Researcher: The target is an ESX-1 secretion-associated protein from Pseudonocardiaceae.

Target sequence: MESDPHVGLARIADVTPRTSAELVSALTRLARMADEWSDVVRGLQEPTRRLVGSAAAASVSMAARRAEEAFLELEMTLGDAQAARRSLPLATPKGEDRRPVV

Starting nanobody, numbered sequentially along the chain: EVQLVESGGGLVQAGGSLRLSCAASGFTASNYTNYWYRQAPGKEREWVAAIKSNGIAFYADSVKGRFTISRDNSKNTVYLQMNSLKPEDTAVYYCNVRAILPDGTFLGYWGQGTQVTVSS

Here is the predicted structure of the unmutated complex.
Amino acid sequence: MESDPHVGLARIADVTPRTSAELVSALTRLARMADEWSDVVRGLQEPTRRLVGSAAAASVSMAARRAEEAFLELEMTLGDAQAARRSLPLATPKGEDRRPVV
Amino acid sequence: EVQLVESGGGLVQAGGSLRLSCAASGFTASNYTNYWYRQAPGKEREWVAAIKSNGIAFYADSVKGRFTISRDNSKNTVYLQMNSLKPEDTAVYYCNVRAILPDGTFLGYWGQGTQVTVSS
Repeated sequence: MESDPHVGLARIADVTPRTSAELVSALTRLARMADEWSDVVRGLQEPTRRLVGSAAAASVSMAARRAEEAFLELEMTLGDAQAARRSLPLATPKGEDRRPVV
Repeated sequence: EVQLVESGGGLVQAGGSLRLSCAASGFTASNYTNYWYRQAPGKEREWVAAIKSNGIAFYADSVKGRFTISRDNSKNTVYLQMNSLKPEDTAVYYCNVRAILPDGTFLGYWGQGTQVTVSS
């Protein structure tokens, strides 16, 4: 991951999580950034096609797709990290003696 | 309250099809990523498919080309169309939703599961 002067990334890069809660927080912020980043990139596809050309626009679309995939992987990781924080099997997110209920 | 209720499981011959449904209540499913997982006896739970809030779908390699995830926003329901079923698809199928709330809170909810059994 490249270092970026963006404040959100700098804050995450400066701190190594010590607890599951800190890790969940860091991964949540990264997932949100990936999702937001992918939306911005996807929004540039049509301007790129118009001003540069179809091959460049296809590259922009691919970049957006890969960022969307990164978001998905981070969300899956969040589920695993949340289960580890609660010290429960992956199927029981709230630590109740029943199936998950909010 | 948040609930996810799976349905549509059953016994089917190899090569057959089933459509699973995951009816959501207490939240708008299309605002979040919706997942299907499955767990066969004696195996770890594995991810099967996902559909993001923007409608883009993703699949595990073992099911690509055979399974399709979709949703009907008017019914707040997510589907898994399973075609060309194989005995190794036999498992309890779970739907799952993950939410990152505006305040940064991450929440995850699971359904109770529906059994799919594929006979040779």

Modeller: Every structure and binding effect here is computed, not measured.

Researcher: What does Ser53Tyr do in the binder's CDR2?

Modeller: The starting design has no reliable placement, so Ser53 has no contacts to assign. The swap is a predicted gain and gives us the parent sequence, the best design so far. Tyr53 lies against target Asp35 and hydrogen-bonds to it, probably helped by its longer reach.

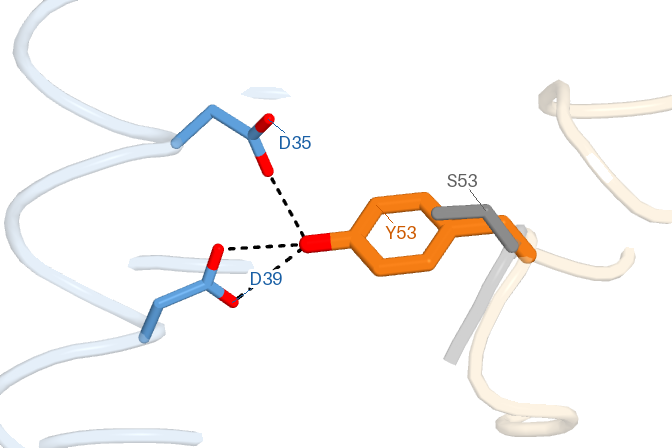
Ser53Tyr beside target Asp35 and Asp39, with the old side chain gray, the new one orange and target residues blue. Here and below, any dashes link polar atoms that lie close in one sampled model; the discussion ignores those that don't recur across predictions.

Researcher: What about Arg98Lys with Gly108Asp in CDR3?

Modeller: Arg98 rests on target Glu75 and hydrogen-bonds to its backbone; Gly108 has no lasting contact. The predicted gain is large, and both swaps stay. Lys98 packs against target Glu75 and Met76, Asp108 grazes Gly79, and binder Tyr35 settles onto Glu75. Lysine may fit this acidic spot better, though neither swap is tested alone.

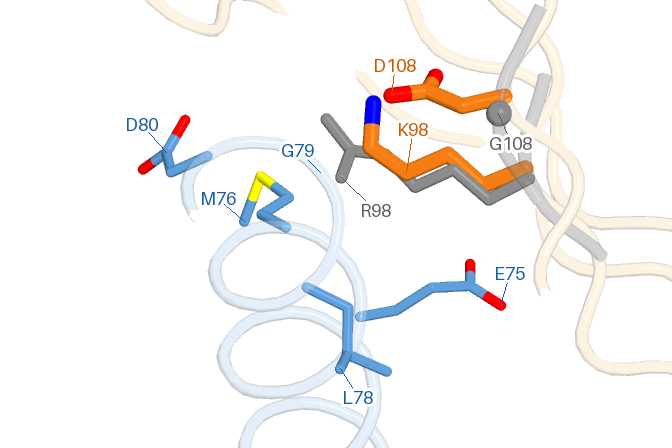
Arg98Lys and Gly108Asp with target Glu75, Met76, Leu78, Gly79 and Asp80.

Researcher: And Tyr53Ser with Lys98Gly?

Modeller: Tyr53 hydrogen-bonds to target Asp35 and Asp39, while Lys98 lies on Glu75 and Met76. This pair is expected to hurt badly and is dropped. Ser53 loses hold, Gly98 only brushes Glu75, and the binder shifts, breaking its Thr33 hydrogen bond to Glu75. Both replacements are probably too short.

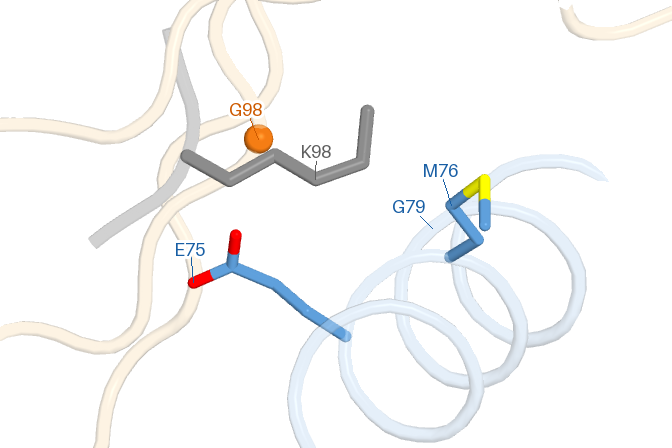
Lys98Gly with target Glu75, Met76 and Gly79.

Researcher: How does Leu101Lys fare in CDR3?

Modeller: Leu101 hydrogen-bonds through its backbone to target Arg32. The swap is predicted to be tolerated, without benefit, so the parent sequence stands. Lys101 hardly reaches Arg32, suggesting that this position contributes little.

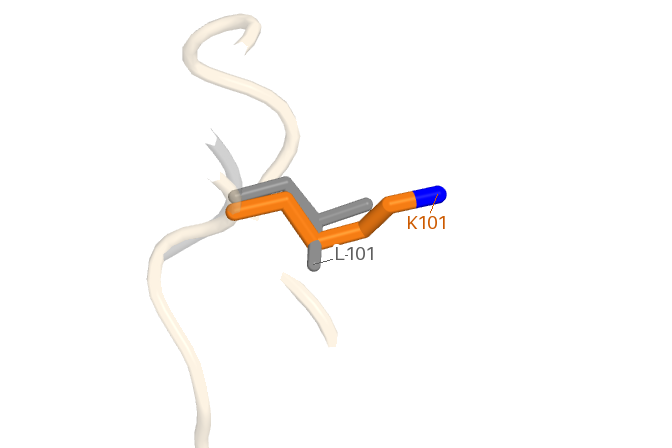
Leu101Lys, with no target residue close enough to draw.

Researcher: What happens with Thr33Tyr in CDR1 and Asn54Leu in CDR2?

Modeller: Thr33 hydrogen-bonds to target Glu75, and Asn54 skims Asp39 and Glu68. The predicted effect is strongly negative, and neither is kept. Tyr33 packs against target Phe71 and Leu72 instead, while Leu54 finds no stable partner. The binder moves and loses packing by Tyr35 and Tyr53, perhaps because the new ring needs too much room.

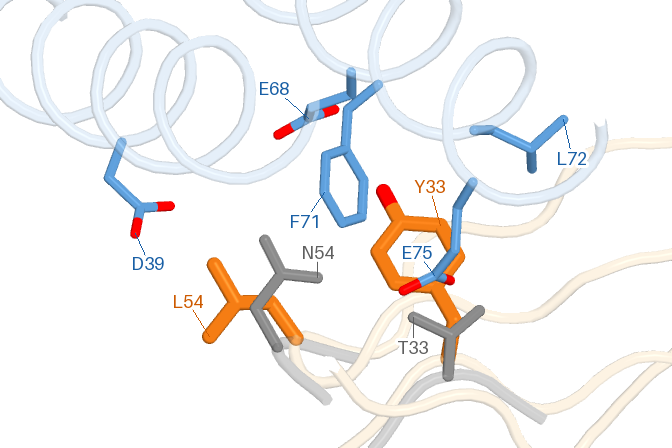
Thr33Tyr and Asn54Leu with target Asp39, Glu68, Phe71, Leu72 and Glu75.

Researcher: Suppose Lys98Gly comes with Ala57Thr in CDR2?

Modeller: Lys98 sits on target Glu75 and Met76, and the Ala57 backbone hydrogen-bonds to Arg65. A large predicted loss rules the pair out. Thr57 keeps that bond, but Gly98 scarcely meets Glu75, and binder Ile56 and Ile100 lose packing despite new polar contacts elsewhere. Removing Lys98, as in the earlier step, is the likelier cause.

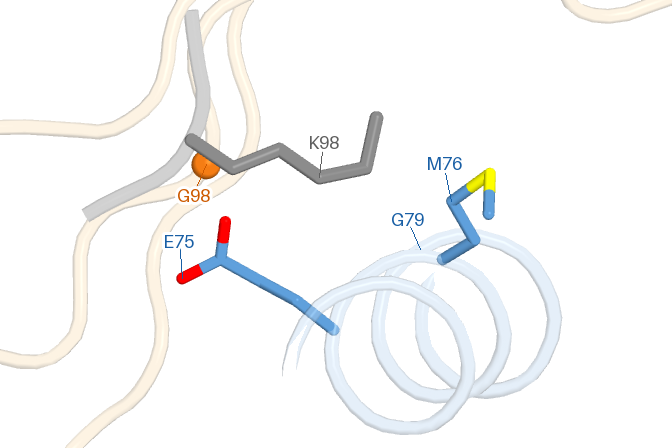
Lys98Gly beside target Glu75, Met76 and Gly79.

Researcher: What of Ala29Pro in CDR1 with Ile56Tyr in CDR2?

Modeller: Ala29 has no regular partner, and Ile56 leans on target Arg42. Together the swaps are predicted to be advantageous, and they enter the parent sequence. Pro29 stays off the target, while Tyr56 still meets Arg42. The binder shifts, giving up Tyr53's contacts with target Asp35 and Leu101's bond to Arg32. A ring can stack well against arginine, and proline may stiffen the loop, but the contacts alone don't explain the result.

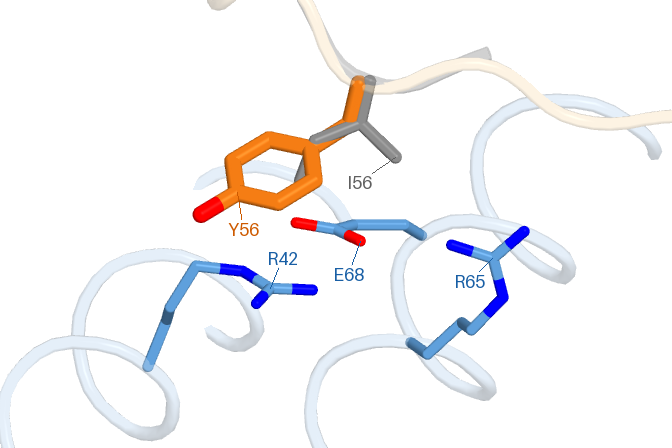
Ile56Tyr with target Arg42, Arg65 and Glu68.

Researcher: Take Tyr35Arg in CDR1 with Tyr56Pro.

Modeller: Tyr35 covers target Leu72, Glu75 and Met76 and hydrogen-bonds to Glu75; Tyr56 lies on Arg42. The pair is predicted to be very damaging and is discarded. Arg35 forms a salt bridge with Glu75 and a hydrogen bond to the Leu72 backbone, while Pro56 rests on target Glu68. These contacts apparently cannot replace the aromatic packing.

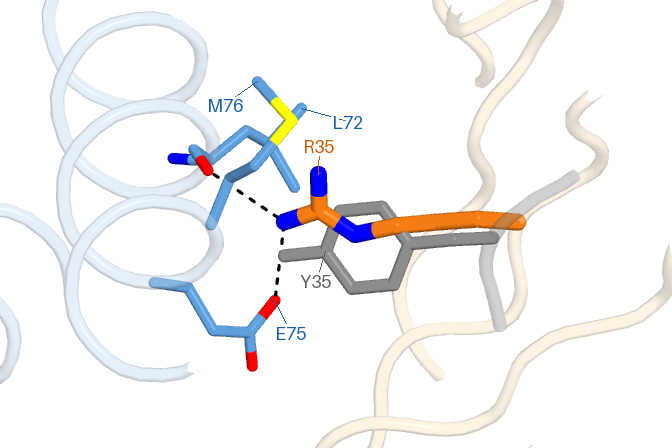
Tyr35Arg with target Leu72, Glu75 and Met76.

Researcher: And Tyr35Arg with Gly104Ser in CDR3?

Modeller: Tyr35 has those same partners, and Gly104 grazes target Thr28 and Arg32. Again there is a large predicted loss, leaving the parent sequence unchanged. Arg35 repeats its polar contacts, Ser104 stays as peripheral as glycine, and binder Ile100 comes off Arg32. The shared arginine is the main suspect: target Leu72 and Met76 seem to need nonpolar cover.

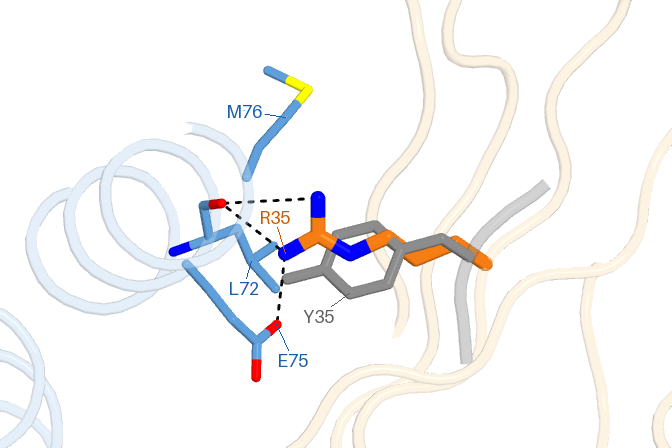
Tyr35Arg beside target Leu72, Glu75 and Met76.

Researcher: How do Ala50Leu and Asn54His do in CDR2?

Modeller: Ala50 sits against target Leu72, and Asn54 lightly touches Asp39 and Glu68. They are expected to hurt considerably, so both are left behind. Leu50 still meets Leu72, but His54 has no settled contact, and binder Tyr35, Tyr37 and Tyr56 lose packing on Leu72, Met76 and Arg42, respectively. The bulkier leucine may crowd its neighbours away.

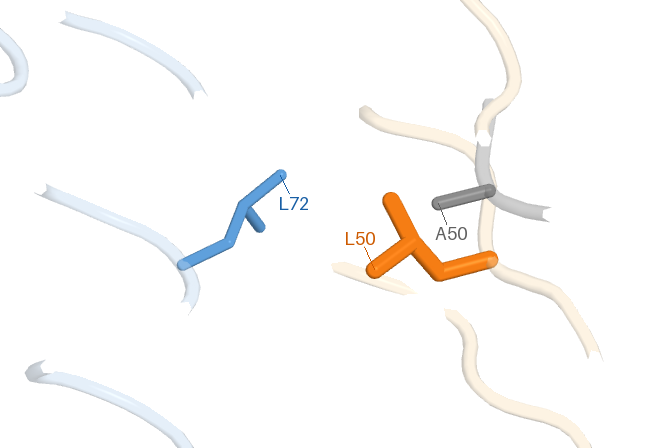
Ala50Leu with target Leu72.

Researcher: What about Asn54Thr with Phe106Tyr in CDR3?

Modeller: Asn54 brushes target Asp39 and Glu68, while Phe106 lies across Leu78, Gly79 and Gln82. The predicted effect is negative, and the pair is not adopted. Tyr106 keeps that packing and hydrogen-bonds to the target backbone at Glu75 and Gly79, but Thr54 loses touch and the binder shifts. Either the missing asparagine or the added hydroxyl could be responsible.

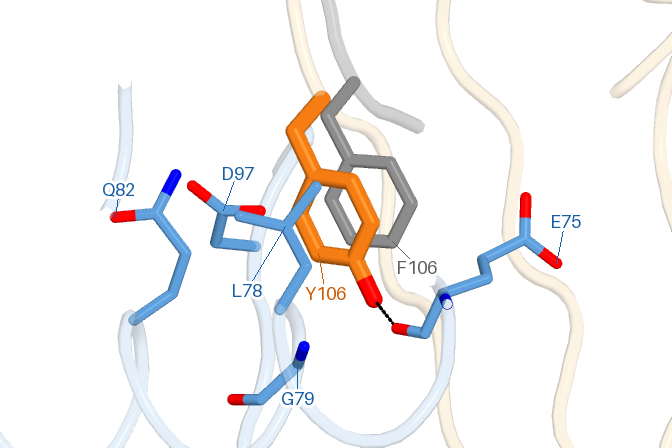
Phe106Tyr with target Glu75, Leu78, Gly79, Gln82 and Asp97.

Researcher: What does Phe58Pro do in CDR2?

Modeller: Phe58 spreads over target Arg65, Glu68, Glu69 and Leu72. The swap brings a predicted loss, so phenylalanine stays. Pro58 reaches only Leu72, and binder Tyr37, Ala50 and Tyr56 lose packing, although Tyr53 and Asn54 gain hydrogen bonds. Proline's rigid backbone may disturb the surrounding fit.

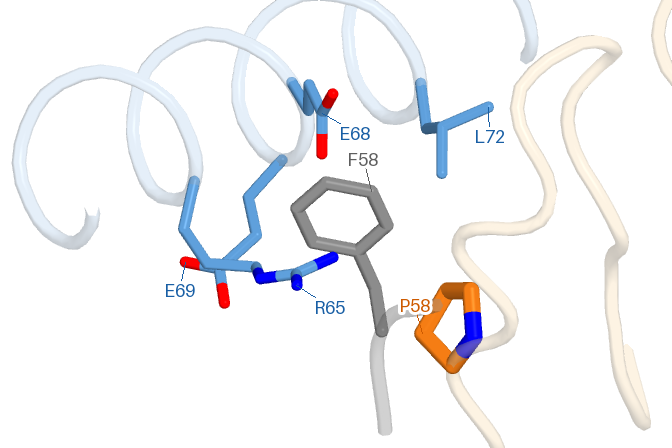
Phe58Pro with target Arg65, Glu68, Glu69 and Leu72.

Researcher: And Tyr35His with Ala50Gly?

Modeller: Both old residues touch target Leu72, with Tyr35 also covering Met76 and bonding to Glu75. The combination is predicted to be severely damaging and is set aside. His35 keeps the hydrogen bond and meets Leu72 and Met76, but no longer packs against Glu75. Gly50 loses contact, and binder Tyr37 leaves Met76. Shrinking both side chains probably loosens this patch, even though binder Trp47 now reaches Leu72.

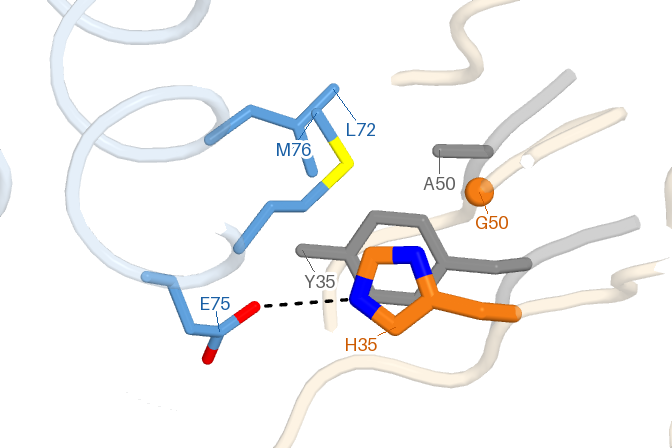
Tyr35His and Ala50Gly with target Leu72, Glu75 and Met76.

Researcher: Consider Lys52Arg in CDR2 with Gly104Arg.

Modeller: Lys52 forms a salt bridge with target Asp35 and lies against Glu68 and Phe71; Gly104 skims Thr28 and Arg32. The predicted effect is neutral, so the parent sequence holds. Arg52 bridges both Asp35 and Glu68. Arg104 pairs with target Glu2 but approaches the positive Arg29, and binder Pro102 loses its backbone bond to Arg32. These changes may cancel out.

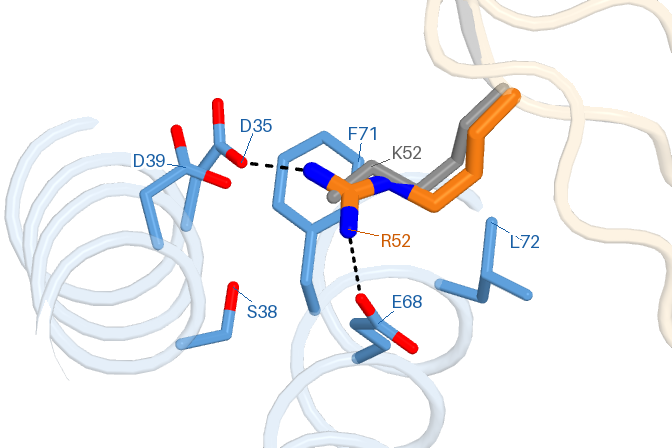
Lys52Arg with target Asp35, Ser38, Asp39, Glu68, Phe71 and Leu72.

Researcher: How about Phe58Asp with Gly104Thr?

Modeller: Phe58 covers target Arg65, Glu68, Glu69 and Leu72, and Gly104 just reaches Thr28 and Arg32. The pair is predicted to be tolerated, but offers no advantage and is not retained. Asp58 gives up the packing and sits near the similarly charged Glu69, while Thr104 remains marginal. New bonds from binder Lys52 and Asn54 to Glu68 may compensate, so the ring does not look essential.

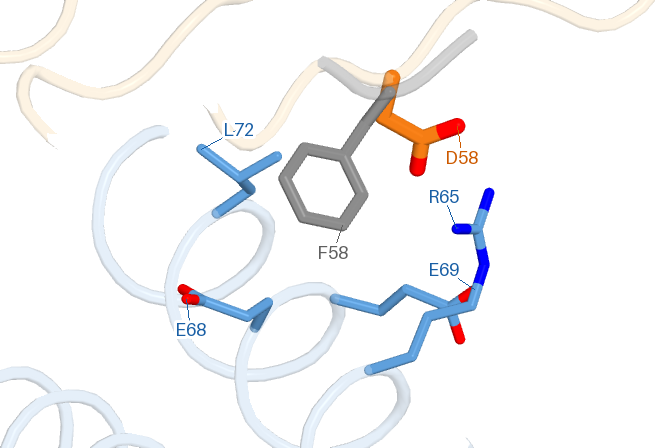
Phe58Asp with target Arg65, Glu68, Glu69 and Leu72.

Researcher: What happens with Tyr32Pro in CDR1 and Ala57Ile?

Modeller: Tyr32 has no persistent contact, and Ala57 bonds through its backbone to target Arg65. The swaps are expected to help, and both are kept. Pro32 stays clear of the target, and Ile57 preserves the backbone bond. Binder Lys52 and Asn54 gain bonds to target Glu68, and framework Trp47 reaches Leu72, while Tyr37 leaves Met76. The benefit may come indirectly through loop shape, but can't be assigned to either swap.

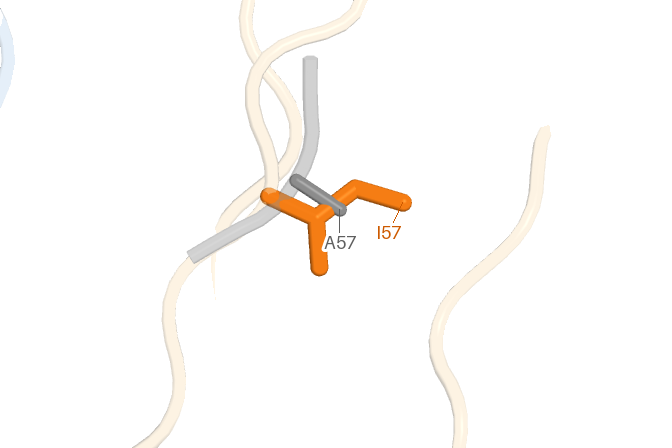
Ala57Ile, with no target residue near enough to draw.

Researcher: Which design comes out best overall?

Modeller: The one from that step, with a large predicted gain over the start and a confidently modelled interface.

Its sequence is: EVQLVESGGGLVQAGGSLRLSCAASGFTPSNPTNYWYRQAPGKEREWVAAIKYNGYIFYADSVKGRFTISRDNSKNTVYLQMNSLKPEDTAVYYCNVKAILPDGTFLDYWGQGTQVTVSS

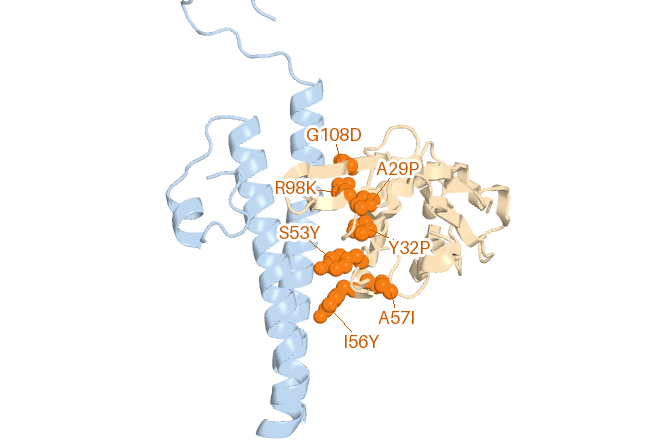
The final complex, with the target pale blue, the binder pale orange and side chains that differ from the start as orange spheres.

Researcher: So what does this target want from a binder?

Modeller: The predictions favor close packing on the helical patch around target Leu72, Glu75 and Met76. Binder Tyr35 supplies both a ring and a hydrogen bond there, supported by Trp47, a small Ala50, the Thr33 hydroxyl and the long, positive Lys98.

Target Asp35 and Glu68 suit a positive side chain at binder position 52, with hydrogen-bond donors in Tyr53 and Asn54. Binder Tyr56 and Phe58 lay rings over the area around target Arg42, Arg65 and Glu68. In CDR3, nonpolar Ile100 and Phe106 cover the surface around target Arg32, Leu78 and Gln82. Binder positions 101 and 104 appear more permissive.

The predictions argue against arginine at binder position 35, glycine at 98 and proline at 58. Resizing Ala50, enlarging Thr33 and replacing Asn54 also look risky, though those swaps appear only in pairs. Overall, the predictions favor preserving the snug central fit over adding salt bridges or hydrogen bonds at its expense.